User: The target is the DUF5055 domain-containing protein from Olsenella.

Target sequence: MAEKKKQDEYKPIDELDGIDRVVIECDGKEHVARFTRDSVRKMERGGFKPTMIADFLDGSLTGLEDLVSKFILPAFQLDEPGMRFDEAVELFSAIEDKDELLKALMTLYLRPAKAIMENPTTTGRAKFRLV

Starting minibinder: SDEEDEREDDRIINALWDILFAAIGVRRNGGSADDVEYFLREFLRLSAKVKSRASQYFSAVFSSIMAKLLRRAREKEEAQ

Backbone model:
């Protein structure tokens, strides 16, 4: 009786609230990168726009450093607020499939705005008309 | 059906991601602005098939990134 209630109260990691994340294993240590509506809002209030990705990926050193400081590092800092730029550069440098990492992170970044544009799942809760 | 439209939209969005990163890769490896423009044209053709508003929002953001990639590639060629 009590043991079943304890297990029912514990939710394993595979029953998360639907927030997706990227987990990077490097030198036996796991690092989590993700975005939330609030973290995306803070980034955009700080001047970040998704089209800046085109500027960051122009083949320049400073472009890559801006990619890390303005996009990659904020994603890691959500769960590791003490992560520094040089550590994020090292993690990004160690990833072999950088394009797939960027695809995943850009998908996570855009998800809050996508959710605003989606229709309600069960009902249309509000309507408008022009007057 | 709405579920089939969502699955088709998801397939299209995955293909649009592939096109975007192909264009980034070509530019990063010294490919021409014309090569980037080819990928933008393929991108726009495929993105026109996306049906849902949420998926259309994704494709519009990707389209803006693609257009900027092309603009930067042309600027680089003109500076050389």
């Amino acid at each position: 009786m009590a043991e079943k209630k304890k297990q029912d109260e514990y939710k394993p990691i595979d029953e998360l609230d639907g927030i997706d994340r990227v987990v990077i294993e490097c030198d036996g240590k796991e690092h989590v990168a993700r975005f939330t509506r609030d973290s995306v809002r803070k980034m955009e209030r700080g001047g970040f726009k998704p089209t800046m990705i085109a500027d960051f990926l122009d083949g320049s050193l400073t472009g890559l450093e801006d990619l890390v400081s303005k996009f990659i590092l904020p994603a890691f800092q959500l769960d590791e607020p003490g992560m520094r730029f040089d550590e994020a550069v090292e993690l990004f440098s160690a990833i072999e499939d950088k394009d797939e990492l960027l695809k995943a992170l850009m998908t996570l970044y855009l998800r809050p705005a996508k959710a605003i544009m989606e229709n309600p799942t069960t009902t249309g809760r509000a309507k408008f008309r022009l007057v | 059906s709405d579920e089939e439209d969502e699955r088709e939209d998801d397939r299209i969005i995955n293909a649009l991601w592939d096109i975007l990163f192909a264009a980034i890769g070509v530019r990063r490896n010294g490919g021409s602005a014309d090569d980037v423009e080819y990928f933008l044209r393929e991108f726009l053709r495929l993105s026109a098939k996306v049906k849902s508003r949420a998926s259309q929002y994704f494709s519009a953001v990707f389209s803006s990134i693609m257009a900027k990639l092309l603009r930067r590639a042309r600027e680089k060629e003109e500076a050389q």

Expert: All structures and binding outcomes here are computed predictions, not measurements.

User: What does mutating binder phenylalanine 58 to glutamate do?

Expert: Phe58, on helix 3, rests against target Leu110 and Lys114. The candidate ranks far better and becomes the reference. Glu58 forms a salt bridge with Lys114, so complementing that charge probably helps. The backbone at binder positions 53 and 54 also gains hydrogen bonds to target Glu118.

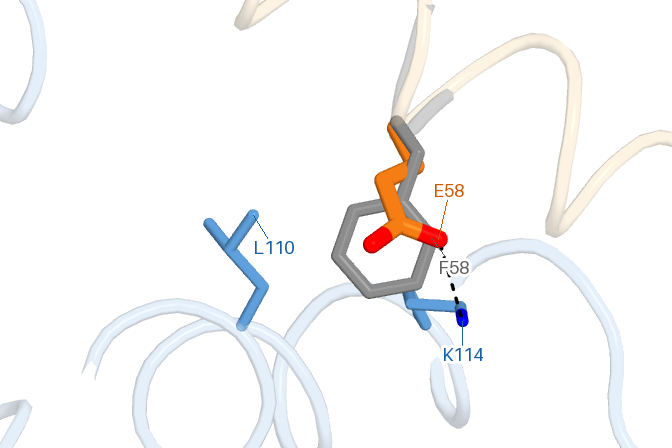
Phenylalanine 58 to glutamate beside target Leu110 and Lys114, with the old side chain gray, the new one orange and target residues blue. Throughout, dashed lines are the polar contacts of just the one model drawn; the text counts only contacts that most of the models share.

User: What about arginine 53 to proline, phenylalanine 62 to leucine and lysine 68 to arginine?

Expert: On helix 3, Arg53 contacts target Glu118, Phe62 grazes target Leu110, and Lys68 meets target Thr51, Ala54 and Asp55. Predicted binding tightens, making this the reference. Pro53 loses the backbone hydrogen bond to Glu118, but binder Ser52 bonds there instead. Leu62 has no lasting contact, and Arg68 keeps the Asp55 salt bridge. No single mutation can be credited.

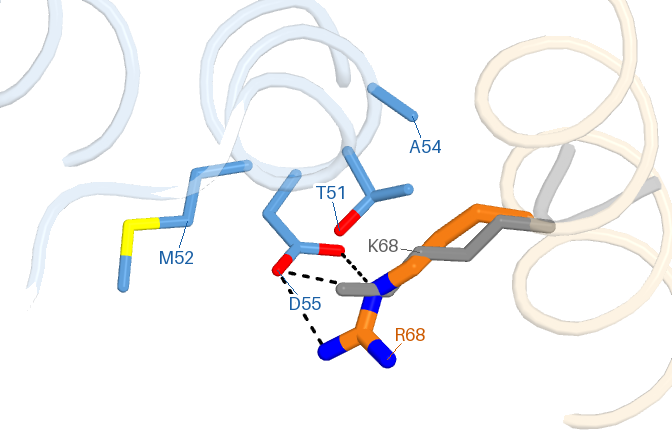
Lysine 68 to arginine near target Thr51, Ala54 and Asp55.

User: And tyrosine 57 to leucine?

Expert: Tyr57, on helix 3, lies against target Ala113, Lys114 and Met117. The ranking hardly moves, so the reference stays. Leucine still reaches Ala113 and Met117, suggesting that nonpolar contact suffices without a ring.

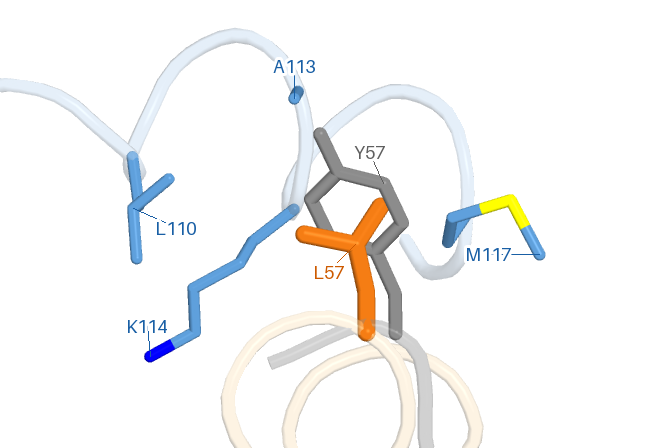
Tyrosine 57 to leucine among target Ala113, Lys114 and Met117.

User: How does aspartate 18 to serine fare?

Expert: Asp18, on helix 1, pairs with target Lys103. The candidate ranks about the same and is not kept. Serine makes no stable contact, so that salt bridge appears dispensable.

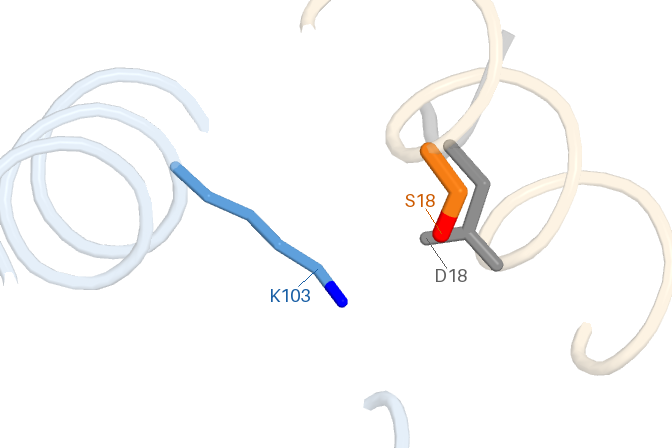
Aspartate 18 to serine beside target Lys103.

User: What about serine 52 to valine with glutamate 58 to aspartate?

Expert: Ser52, in a loop, hydrogen-bonds to target Glu118, while Glu58 pairs with target Lys114. Predicted binding is similar, and the reference stands. Valine loses the hydrogen bond, but aspartate preserves the salt bridge, so charge may matter more than length at binder position 58.

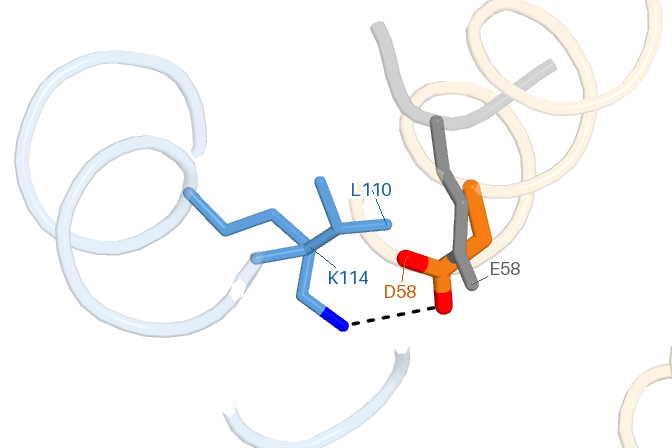
Glutamate 58 to aspartate near target Leu110 and Lys114.

User: And isoleucine 24 to leucine, alanine 54 to phenylalanine and tyrosine 57 to phenylalanine?

Expert: Ile24, on helix 1, touches target Leu57. Binder Ala54 meets target Lys114 and Glu118, and Tyr57 covers target Ala113, Lys114 and Met117. This ranks far worse and is dropped. Leu24 and Phe57 keep their partners, while Phe54 loses the backbone hydrogen bond to Glu118. Its bulk may be responsible, though it is not tested alone.

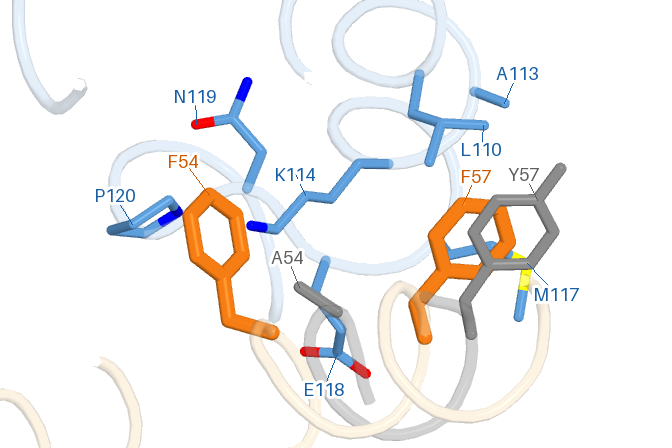
Tyrosine 57 to phenylalanine and alanine 54 to phenylalanine near target Lys114, Met117 and Glu118.

User: What happens with phenylalanine 21 to tyrosine, valine 61 to methionine and serine 64 to leucine?

Expert: Phe21, on helix 1, sits against target Asp99, Leu102 and Lys103. On helix 3, Val61 contacts target Pro50 and Leu110, and Ser64 brushes target Thr51. The candidate is predicted to bind more weakly and is set aside. Tyr21 retains only Asp99 and Met61 only Pro50, while Leu64 stays peripheral. Lost hydrophobic packing is a likely cause.

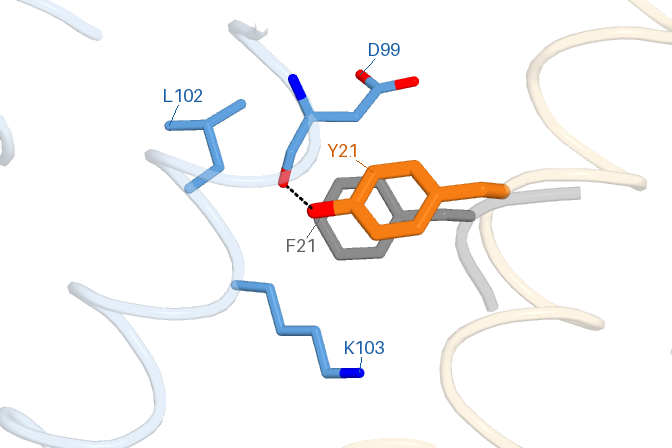
Phenylalanine 21 to tyrosine beside target Asp99, Leu102 and Lys103.

User: How about tryptophan 17 to arginine with leucine 69 to alanine?

Expert: Trp17, on helix 1, leans on target Lys103 and Met106, and Leu69, on helix 3, touches target Ala54. The result is about level, leaving the reference in place. Arg17 switches to target Leu16, Asp17 and Thr107 and approaches the positive target Lys114, while Ala69 only skims its partner. A new salt bridge and hydrogen bond may offset the lost packing.

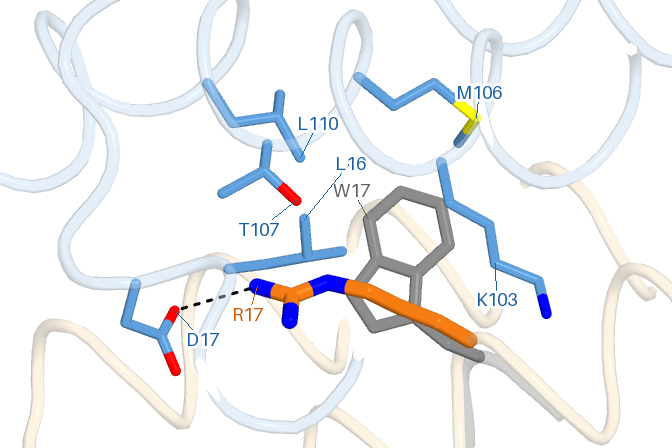
Tryptophan 17 to arginine among target Leu16, Asp17, Lys103, Met106 and Thr107.

User: What does arginine 28 to lysine do?

Expert: Arg28, on helix 1, forms a salt bridge with target Asp99. Predicted binding is essentially unchanged, so arginine stays. Lysine holds no persistent contact, which suggests that this pairing adds little.

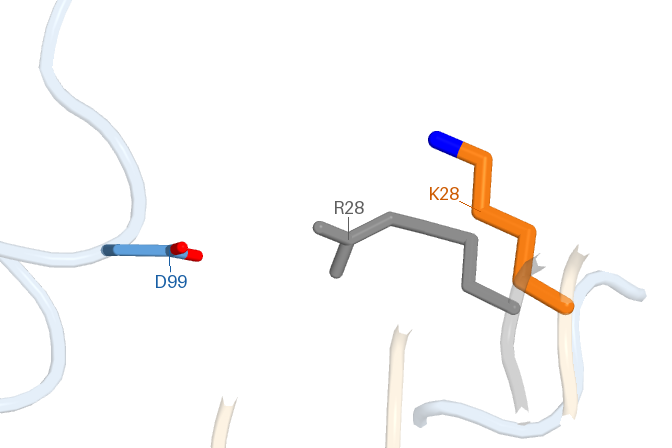
Arginine 28 to lysine near target Asp99.

User: And alanine 54 to threonine with arginine 68 to tyrosine?

Expert: Binder Ala54 contacts target Lys114 and Glu118, and Arg68 lies over target Thr51 and Ala54 while pairing with Asp55. The candidate ranks worse and is discarded. Thr54 loses the Lys114 contact and the backbone bond to Glu118, and Tyr68 trades the salt bridge for a hydrogen bond. Either change could explain the decline.

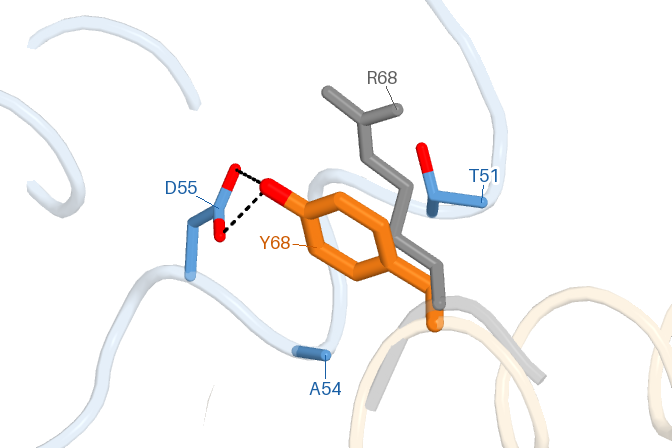
Arginine 68 to tyrosine beside target Thr51, Ala54 and Asp55.

User: What about leucine 69 to alanine alone?

Expert: Leu69 rests on target Ala54. The candidate roughly ties with the reference, which stays. Alanine scarcely reaches the target and other contacts hold, so the larger side chain seems unnecessary.

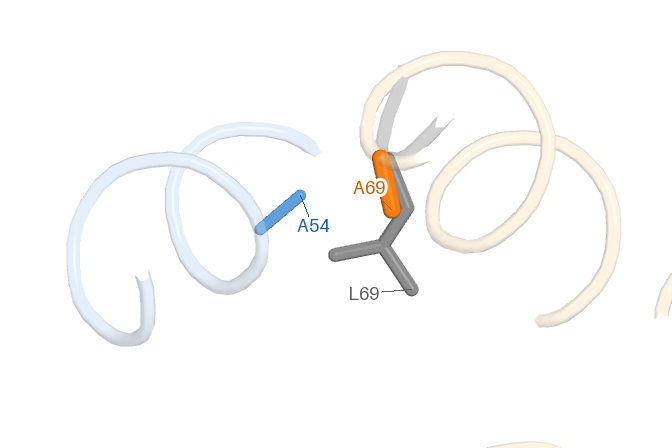
Leucine 69 to alanine near target Ala54.

User: How do tryptophan 17 to tyrosine and proline 53 to leucine fare?

Expert: Trp17 contacts target Lys103 and Met106, and Pro53 touches target Glu118. This candidate is predicted to bind more tightly and becomes the reference. Tyr17 keeps both partners, and Leu53 regains a backbone hydrogen bond to Glu118, plausibly because it has the amide hydrogen that proline lacks. Binder Ser52 lets go of Glu118, while Phe21 gains target Met106 and Arg72 pairs with target Asp58. Either mutation may contribute.

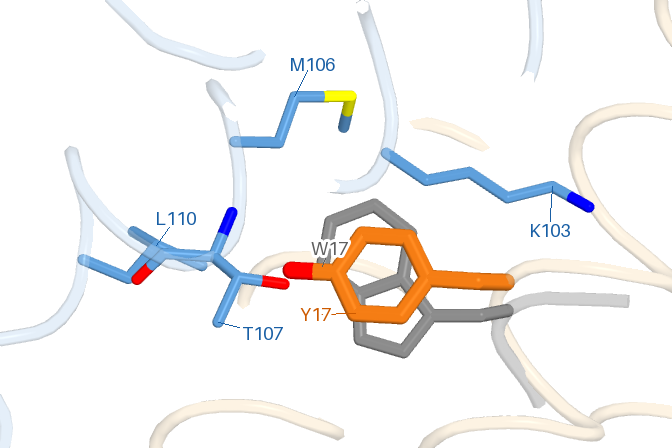
Tryptophan 17 to tyrosine beside target Lys103 and Met106.

User: What does alanine 33 to glycine do?

Expert: Ala33, on helix 2, has no regular contact with the target. The candidate ranks far worse and is rejected. It cannot be placed reliably on the target, so contacts offer no explanation. Glycine's flexibility may destabilize the helix.

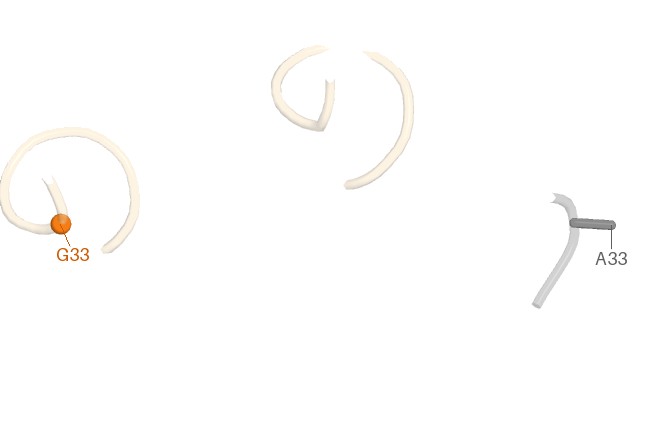
Alanine 33 to glycine, overlaid on the reference pose, with no target residue close enough to draw.

User: And tyrosine 17 to histidine with valine 61 to leucine?

Expert: Tyr17 lies against target Lys103 and Met106, and Val61 against target Pro50 and Leu110. Predicted binding is far weaker, so neither mutation is kept. Both new residues retain those partners, leaving the drop unexplained by contacts. A smaller, more polar ring or a longer aliphatic side chain may fit less well.

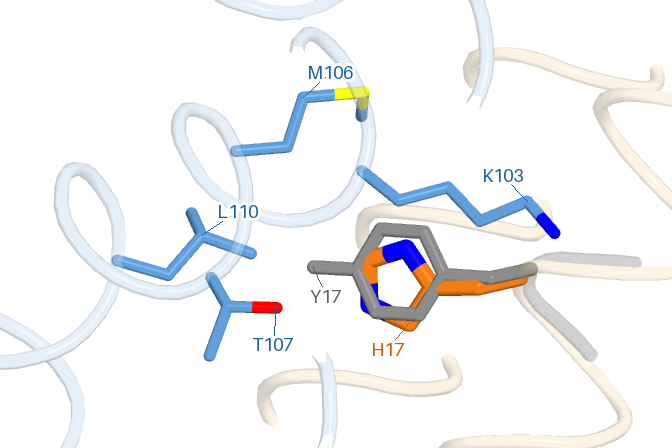
Tyrosine 17 to histidine near target Lys103 and Met106.

User: What about tyrosine 17 to arginine, glutamate 58 to arginine and arginine 68 to lysine?

Expert: Tyr17 touches target Lys103 and Met106, while Glu58 and Arg68 pair with target Lys114 and Asp55, respectively. This ranks far worse, and the reference holds. The binder shifts, Arg17 gives up Met106 and hydrogen-bonds to target Thr107, and Lys68 keeps its salt bridge. Arg58 puts positive charge beside Lys114, so repulsion plausibly contributes, though its effect is not isolated.

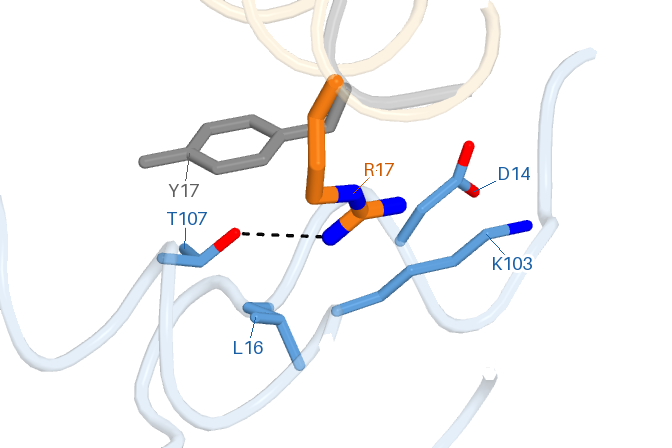
Tyrosine 17 to arginine near target Lys103 and Thr107, with the old binder overlaid on the new pose.

User: And tyrosine 17 to arginine with leucine 69 to alanine?

Expert: Tyr17 covers target Lys103 and Met106, and Leu69 meets target Ala54. Weaker binding is predicted, and the pair is dropped. Arg17 again exchanges Met106 for target Thr107, Ala69 makes little contact, and binder Arg72 loses target Asp58. Since Ala69 alone is neutral in the earlier reference, arginine is the likelier cause, apparently matching tryptophan there but falling short of tyrosine here.

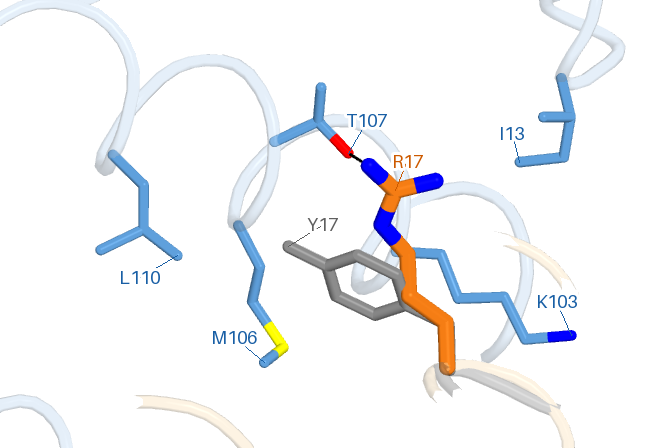
Tyrosine 17 to arginine among target Lys103, Met106 and Thr107.

User: What about aspartate 10 to alanine, isoleucine 13 to methionine and leucine 46 to valine?

Expert: Binder Asp10 and Ile13, on helix 1, and Leu46, on helix 2, have no consistent target contact. The ranking is about the same, so the reference remains. Only Ala10 grazes the target, at Asp14, so these positions probably contribute little to the interface.

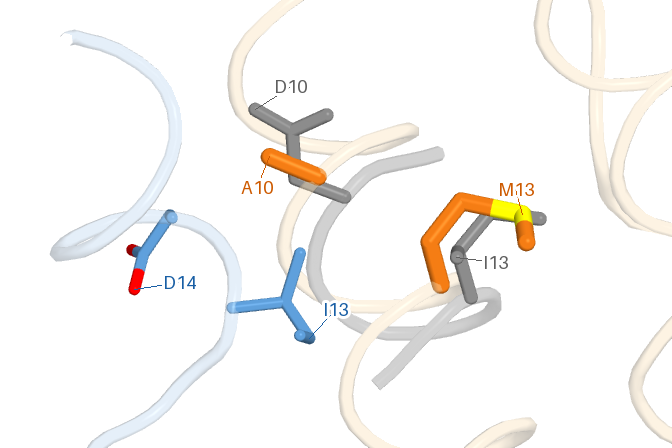
Aspartate 10 to alanine and isoleucine 13 to methionine near target Ile13 and Asp14.

User: How about valine 61 to isoleucine with leucine 62 to valine?

Expert: Val61 sits against target Pro50 and Leu110, while Leu62 brushes target Met106. The candidate ranks far worse and is not kept. No reliable bound arrangement emerges, so there are no contacts to compare. Isoleucine might crowd the interface, or valine at 62 might weaken helix 3.

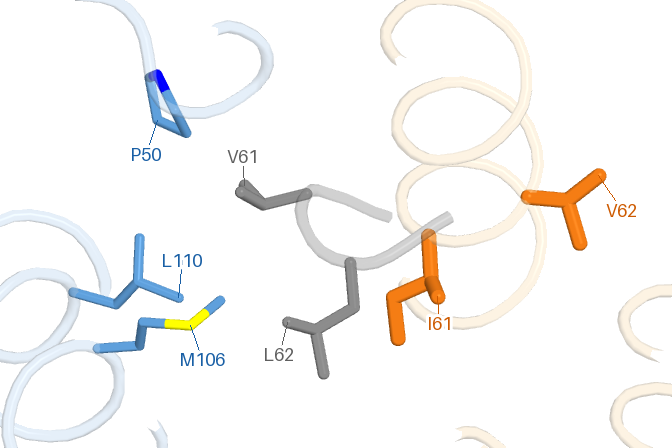
Valine 61 to isoleucine and leucine 62 to valine, overlaid on the reference pose near target Pro50, Met106 and Leu110.

User: Which design ranks best overall?

Expert: The current reference, which ranks far better than the start and has a confidently predicted interface. Its net mutations are tryptophan 17 to tyrosine, arginine 53 to leucine, phenylalanine 58 to glutamate, phenylalanine 62 to leucine and lysine 68 to arginine.

Final sequence: SDEEDEREDDRIINALYDILFAAIGVRRNGGSADDVEYFLREFLRLSAKVKSLASQYESAVLSSIMARLLRRAREKEEAQ

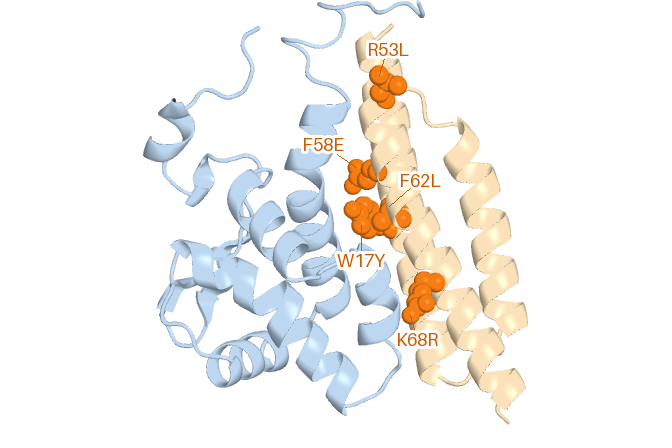
The final complex, with the target pale blue, the binder pale orange and side chains that differ from the start as orange spheres.

User: What does this target want from a binder?

Expert: The predictions most clearly favor an acidic residue at binder position 58, facing target Lys114. Elsewhere on helix 3, they favor Leu53 and a small Ala54 offering their backbone to target Glu118, tyrosine or leucine at 57 against target Met117, and a compact Val61 on target Pro50 and Leu110. Positive side chains at binder positions 68 and 72 complement target Asp55 and Asp58. On helix 1, aromatic Tyr17 and Phe21 cover the patch around target Lys103 and Met106. Binder Ile24 and Ile65 add hydrophobic contact. Most of these preferences rest on combined mutations, and positions 65 and 72 are never varied.

The predictions disfavor glycine at binder position 33, even though it lies away from the interface. With less certainty, they also argue against positive charge at 58, larger side chains at 54 or 61, and replacing Tyr17 with histidine or arginine.